Changes to a minibinder against an Actinomycetes acyl carrier protein

The site on this acyl carrier protein from Actinomycetes posed a mixed chemical problem. Its largely helical surface set methionine, leucine and small alanines among acidic and basic side chains, so a binder had to cover nonpolar groups while accommodating charges of both signs.

Target sequence: MSKLMTIDELRGILVSCAGGEEIAELHGDIADTSLTALGYDSLALMETAARLKVDHGVVIPDEQIIEVSTLGELLSLVNDRITV

Starting binder: MRLRVEVEEDGRIFARVNDEPMREVSYNELYRLLLEFLESLIEESRKEPPSPRGAYIAARFRDGGRVVSYEAYANEMKEARRVLRELLRRARQ

Backbone model:
């Protein structure tokens, strides 16, 4: 059974991806953190999608993941897919 | 997964997946192949021990009469990211 992902678990996935070093420094309420302001580019998002599929069985359409601006938005997309 | 990609100066993209014949692909198909390669790379990194040949990518670009080539094996995550970033950038135009 899939469980909902926490924002800390998502942060951990992002830290593992290209450009994830600045995400490792985030603390506190991080849901509104801008991914583009952290330098999180299209490769980083692609790698994130790959890790979500391999490690969590979560498939997010390319069109949706490229539109994501914040950690909270990405978490919402992930959790919408887990409950299906 | 072994993925070989060639990007021509006129923008045509060719890809060879494993032992299949080299074929022309669209940018969207290339994106899905790169995603599949990343999945393969991540899966290989979880093995004990991982095999460097368990995932491979090569890219070749023709630019102003020059040929620029990149390649990466499964144990070269930084180089694999470099190859992917160049492919995403150049194949878009």
């Amino acid at each position: 059974m899939s469980k909902l992902m926490t924002i800390d678990e998502l942060r951990g996935i992002l830290v593992s991806c290209a450009g994830g070093e600045e995400i490792a420094e985030l603390h506190g309420d991080i849901a509104d953190t801008s991914l583009t302001a952290l330098g999180y580019d299209s490769l980083a998002l692609m790698e994130t999608a790959a890790r979500l599929k391999v490690d969590h069985g979560v498939v997010i359409p390319d069109e949706q993941i490229i539109e994501v601006s914040t950690l909270g938005e990405l978490l919402s997309l992930v959790n919408d897919r887990i409950t299906v | 997964m072994r993925l070989r990609v060639e990007v021509e100066e006129d923008g045509r993209i060719f890809a060879r997946v494993n032992d299949e014949p080299m074929r022309e692909v669209s940018y969207n198909e290339l994106y899905r192949l790169l995603l599949e390669f990343l999945e393969s790379l991540i899966e290989e990194s979880r093995k004990e021990p991982p095999s460097p040949r368990g995932a491979y990518i090569a890219a070749r670009f023709r630019d102003g009469g020059r040929v620029v080539s990149y390649e990466a094996y499964a144990n070269e995550m930084k180089e694999a990211r470099r190859v992917l970033r160049e492919l995403l950038r150049r194949a878009r135009q």

All structures and binding outcomes came from computational modelling of the interface, and none was measured. The 93-residue binder met the target with two helices. Each mutant was made from the template, meaning the best design up to that point.

1. R81V and R85Q removed two charges from binder helix 2, where R81 had formed a salt bridge with target E47 and R85 another with target D41. The interaction was predicted to suffer. Both replacements still touched target L43, but neither could pair with a carboxylate, which probably explained the loss.

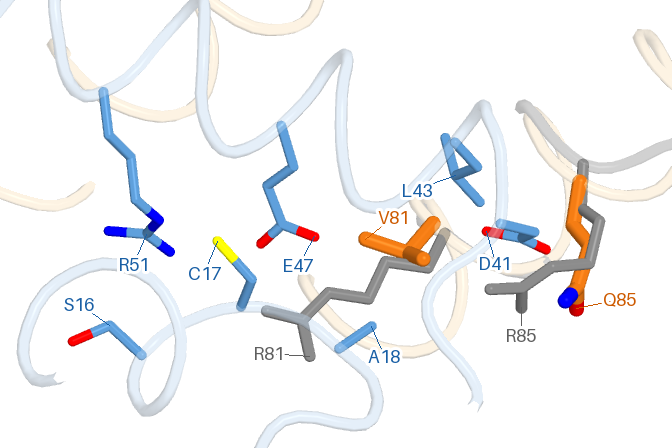
R81V and R85Q near target D41, L43 and E47, with old side chains in gray, new ones in orange and target residues in blue. These views use one predicted model apiece and draw its polar contacts as dashes; the discussion ignores those that don't recur across predictions.

2. L34A and L38I changed two helix 1 leucines that lay against target M46, with L38 also reaching target E47. The mutant was judged by the model to be less able to bind. I38 kept its neighbors and added target A50, whereas A34 only grazed M46. Thinner cover over the methionine was one possible cause.

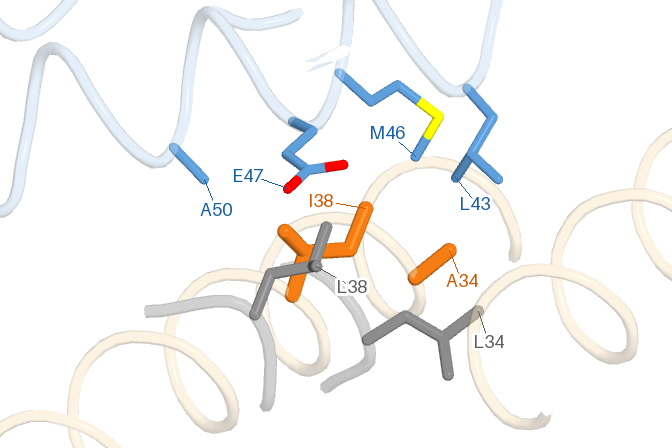
L34A and L38I beside target M46, E47 and A50.

3. L35K and E39N replaced a leucine resting on target A50 and a glutamate paired with target K53. Together they rendered the binder less potent in the prediction. K35 reached target M46 and formed a salt bridge with target D62, while N39 retained only A50. The new ion pair apparently did not repay the lost pairing and packing.

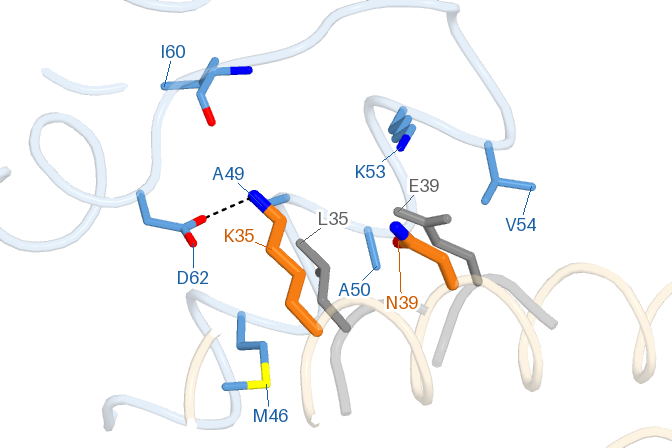
L35K and E39N with target M46, A50, K53 and D62.

4. L35Y and E39P altered the same positions, both of which had touched target A50, with E39 also meeting K53 and V54. The computed verdict was a probable improvement, and this mutant became the template. Y35 spread across target M46, A49, D62 and I65 and hydrogen-bonded to the I60 backbone, while P39 lay against A50 and K53. Binder Y31 also gained target I66, and binder R32 gained D62. The ring's broad contact plausibly outweighed the lost K53 salt bridge, although neither change was tested alone.

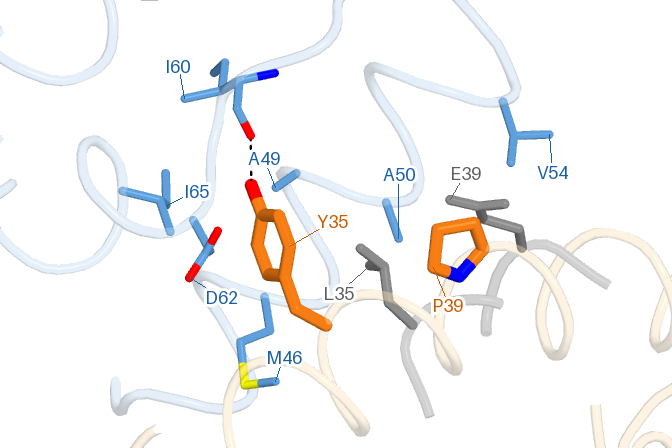
L35Y and E39P with target M46, A49, A50, I60, D62 and I65.

5. Y35V and L84A shortened the tyrosine spanning target M46 to I65 and a helix 2 leucine on target L43. Introduced into the binder, they gave a severely compromised predicted affinity. A84 still touched L43, but V35 kept only M46. Losing the ring's reach and its hydrogen bond seemed the likelier cause.

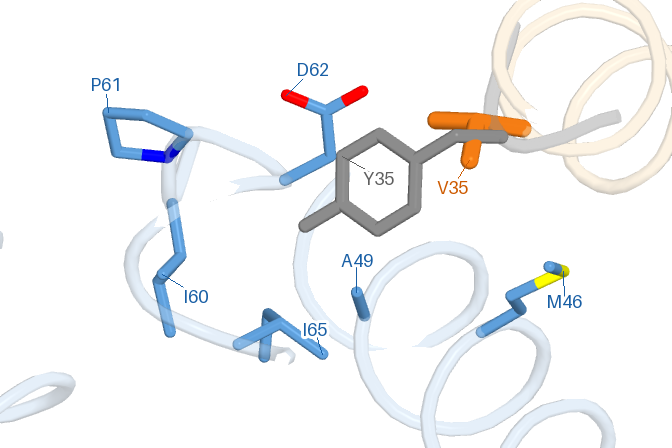
Y35V facing target M46, A49, I60 and I65.

6. Y31F removed the hydroxyl from a ring lying on target M46, I65 and I66, and R85D reversed the charge paired with target D41. The modelled interaction suffered. F31 preserved the ring's contacts, whereas D85 put one carboxylate beside another, and binder R32 lost a salt bridge to target D62. Repulsion from D41 offered the simplest explanation.

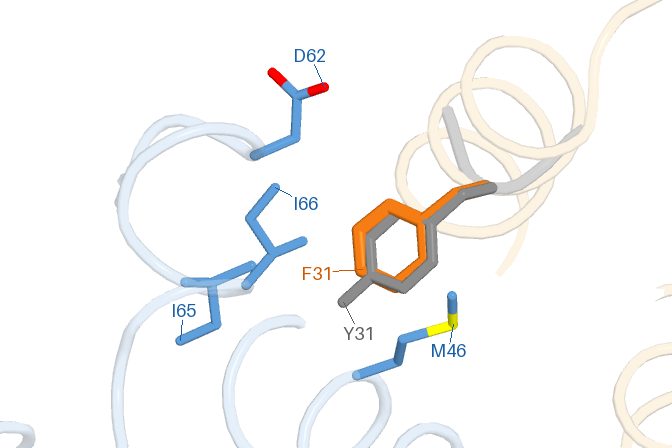
Y31F against target M46, I65 and I66.

7. Y31W and E43W put tryptophans in place of the tyrosine on target M46, I65 and I66 and the glutamate on target V54. The binder was expected to be far less able to bind. W31 met target L43 and M46 but left both isoleucines, and W43 scarcely reached V54. Either loss could have mattered.

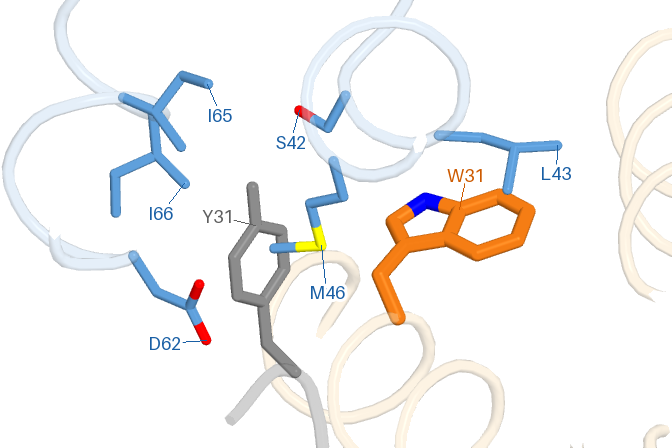
Y31W among target L43, M46, I65 and I66.

8. Y35F deleted the hydroxyl of the tyrosine bonded to the target I60 backbone, and E43D shortened the side chain on target V54. The pair rendered the binder much less potent in the model. F35 lay against target A49, P61, D62 and I65 without the hydrogen bond or the M46 contact, and D43 all but lost V54. This mutant alone could not apportion the damage.

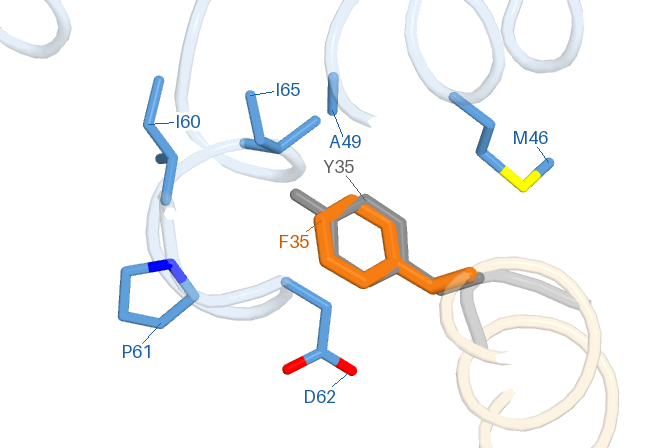
Y35F with target A49, I60, P61, D62 and I65.

9. L38Y enlarged a residue on target M46, and P39E restored glutamate where proline touched target A50 and K53. The prediction was a probable impairment, and a large one. E39 regained the K53 salt bridge, but Y38 contacted target E47 and A50 instead of M46, and binder Y35 lost its hold on target I60 and D62. The added bulk may have disturbed the seating of the helix.

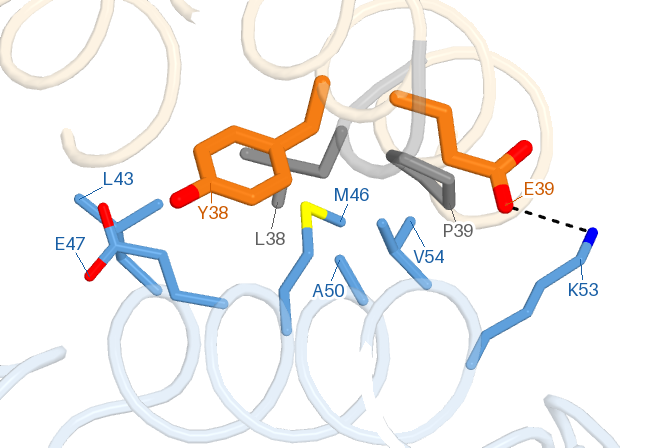
L38Y and P39E near target M46, E47, A50 and K53.

10. Y35R replaced the ring lying on target M46, A49 and I65, and R46Y replaced the arginine paired with target D55. Computed affinity was badly compromised. The mutant could not be placed reliably on the target, so its contacts were unknown. Giving up aromatic packing and a salt bridge together was a plausible cause.

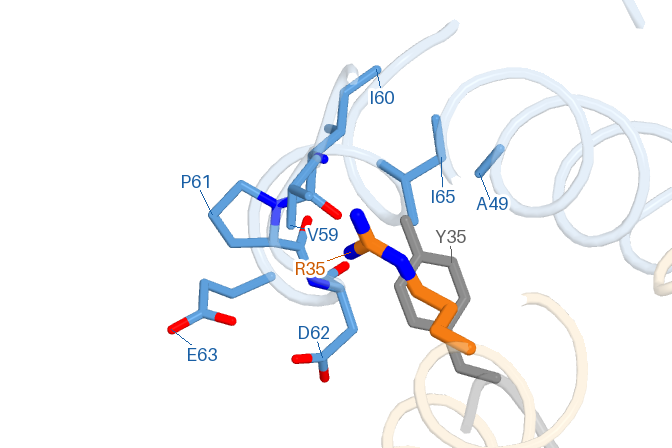
Y35R laid onto the template's pose, near target A49, I60, D62 and I65.

11. I42E put a charge where isoleucine had covered target A50, R51 and V54, while K47R changed a loop residue with no lasting target contact. The interaction was predicted to suffer greatly. E42 formed a salt bridge with R51 but left A50, and R47 remained unengaged. An ion pair probably could not offset stripping water from a carboxylate in this partly nonpolar spot.

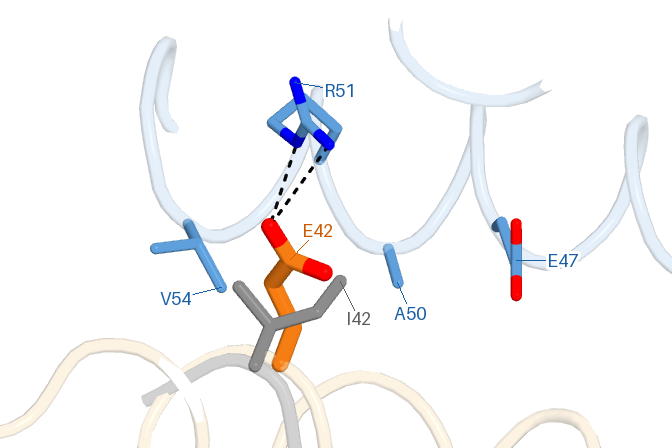
I42E beside target A50, R51 and V54.

12. L34W and L38R replaced two leucines, the first just brushing target M46 and the second resting on it. The model left this binder far less able to bind. No dependable bound arrangement emerged, so crowding by tryptophan and burial of the arginine's charge remained conjectures.

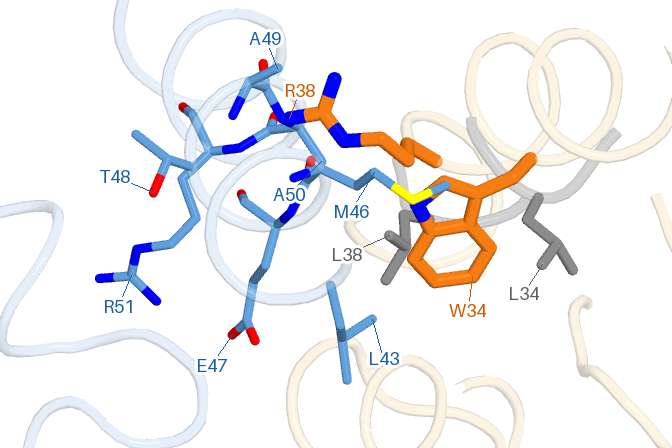
L34W and L38R laid onto the template's pose, near target L43, M46, E47 and A50.

13. N28R in helix 1 and R92P in a loop changed two residues that had no consistent contact with the target. They rendered the binder more potent in the prediction, and both joined Y35 and P39 in the new template. R28 formed a salt bridge with target D62 and lay against I66, while P92 stayed out of steady contact. The extended interface suggested arginine as the contributor, although an indirect effect of proline was not excluded.

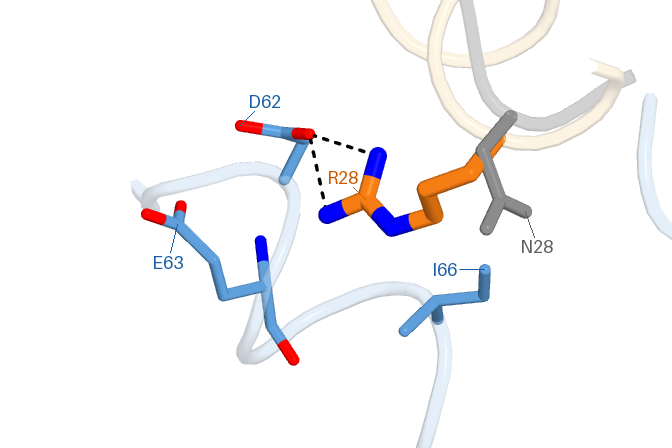
N28R near target D62, E63 and I66.

14. P39R replaced the proline on target A50 and K53, and L84I moved the branch point of a side chain on target L43. The calculation pointed to a probable impairment. Both new residues kept the same partners, and neighboring binder residues even gained contacts, so the contacts did not explain the result.

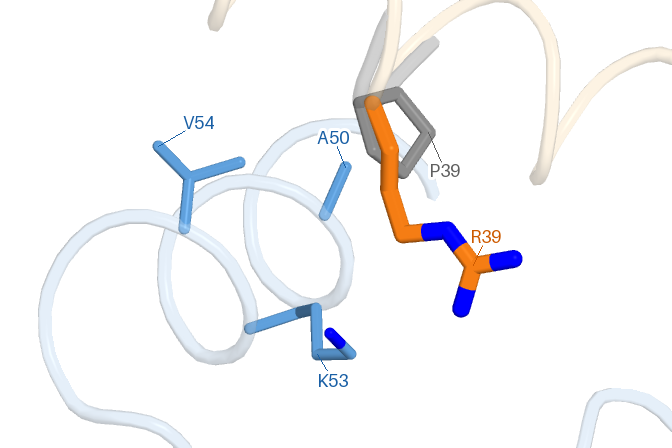
P39R with target A50, K53 and V54.

15. Y35V again replaced the tyrosine spanning target M46 to I65, this time with R81N at the arginine paired with target E47. The resulting predicted affinity was heavily compromised. V35 touched only target D62, and N81 only L43. Two large losses sharing V35 suggested that valine was too small here, although the broken salt bridge may have added to this one.

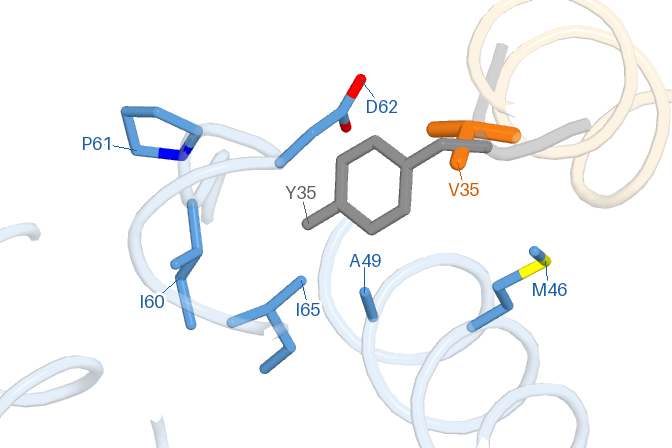
Y35V near target M46, I60, D62 and I65.

16. Y31A removed the ring on target M46, I65 and I66, and P39Y added one where proline met target A50 and K53. The computed interaction suffered badly. A31 hardly reached M46, Y39 touched K53 and V54, and binder Y35 lost both target I65 and its hydrogen bond to I60. Y31 may therefore have helped to seat Y35, though bulk at position 39 could also have displaced it.

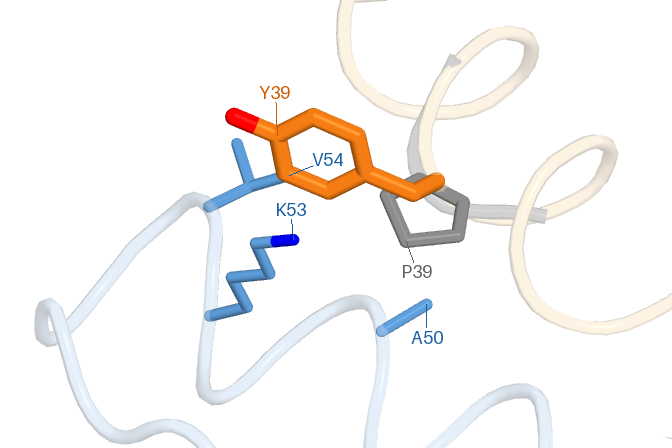
P39Y beside target A50, K53 and V54.

17. Y35F again removed the hydroxyl directed at the target I60 backbone, now alongside E76Q at a loop position without stable target contact. The mutant was predicted to be about as able to bind as the template, which was retained. F35 covered target M46, A49, P61, D62 and I65 with no hydrogen bond. The ring thus seemed to matter more than the hydroxyl, which cast suspicion on E43D in mutant 8, although the templates differed.

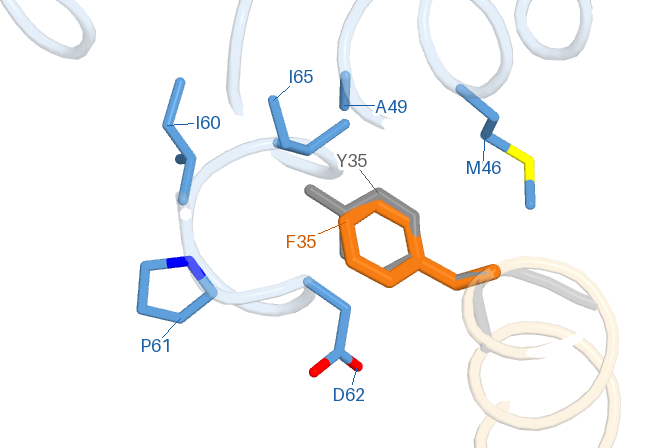
Y35F against target M46, A49, P61, D62 and I65.

The best design was mutant 13, which carried N28R, L35Y, E39P and R92P and was predicted to bind far better than the starting binder. Its interface was modelled with confidence.

Final binder: MRLRVEVEEDGRIFARVNDEPMREVSYRELYRLLYEFLPSLIEESRKEPPSPRGAYIAARFRDGGRVVSYEAYANEMKEARRVLRELLRRAPQ

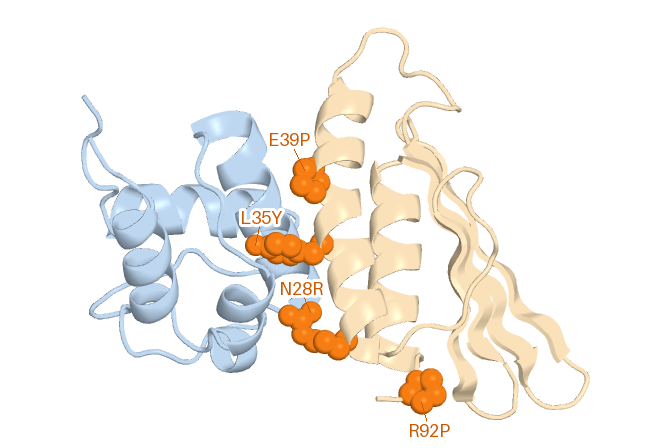
The final complex, with the target in pale blue, the binder in pale orange and side chains that differ from the start as orange spheres.

Overall, the predictions favored aromatic rings at binder positions 31 and 35, together covering target M46, A49, I65 and I66. Tyrosine served at both, and phenylalanine appeared adequate at 35. Beside them, the favored residues were compact and nonpolar: binder L38 on target M46, P39 on target A50 and K53, and I42 on target A50, R51 and V54. Binder E43 seemed worth keeping for its reach to V54, as did binder L84 and L88 over target L43.

Around this core, the predictions favored arginines facing the target's acids, with binder R28 and R32 at D62, R46 at D55, R81 at E47 and R85 at D41. They disfavored mutants that shrank either ring to a small side chain, put tryptophan at 31, placed bulky residues at 38 or 39, introduced charge at 35, 38 or 42, or gave up the arginine salt bridges. Because all changes came in pairs, each preference at a single position remained an inference.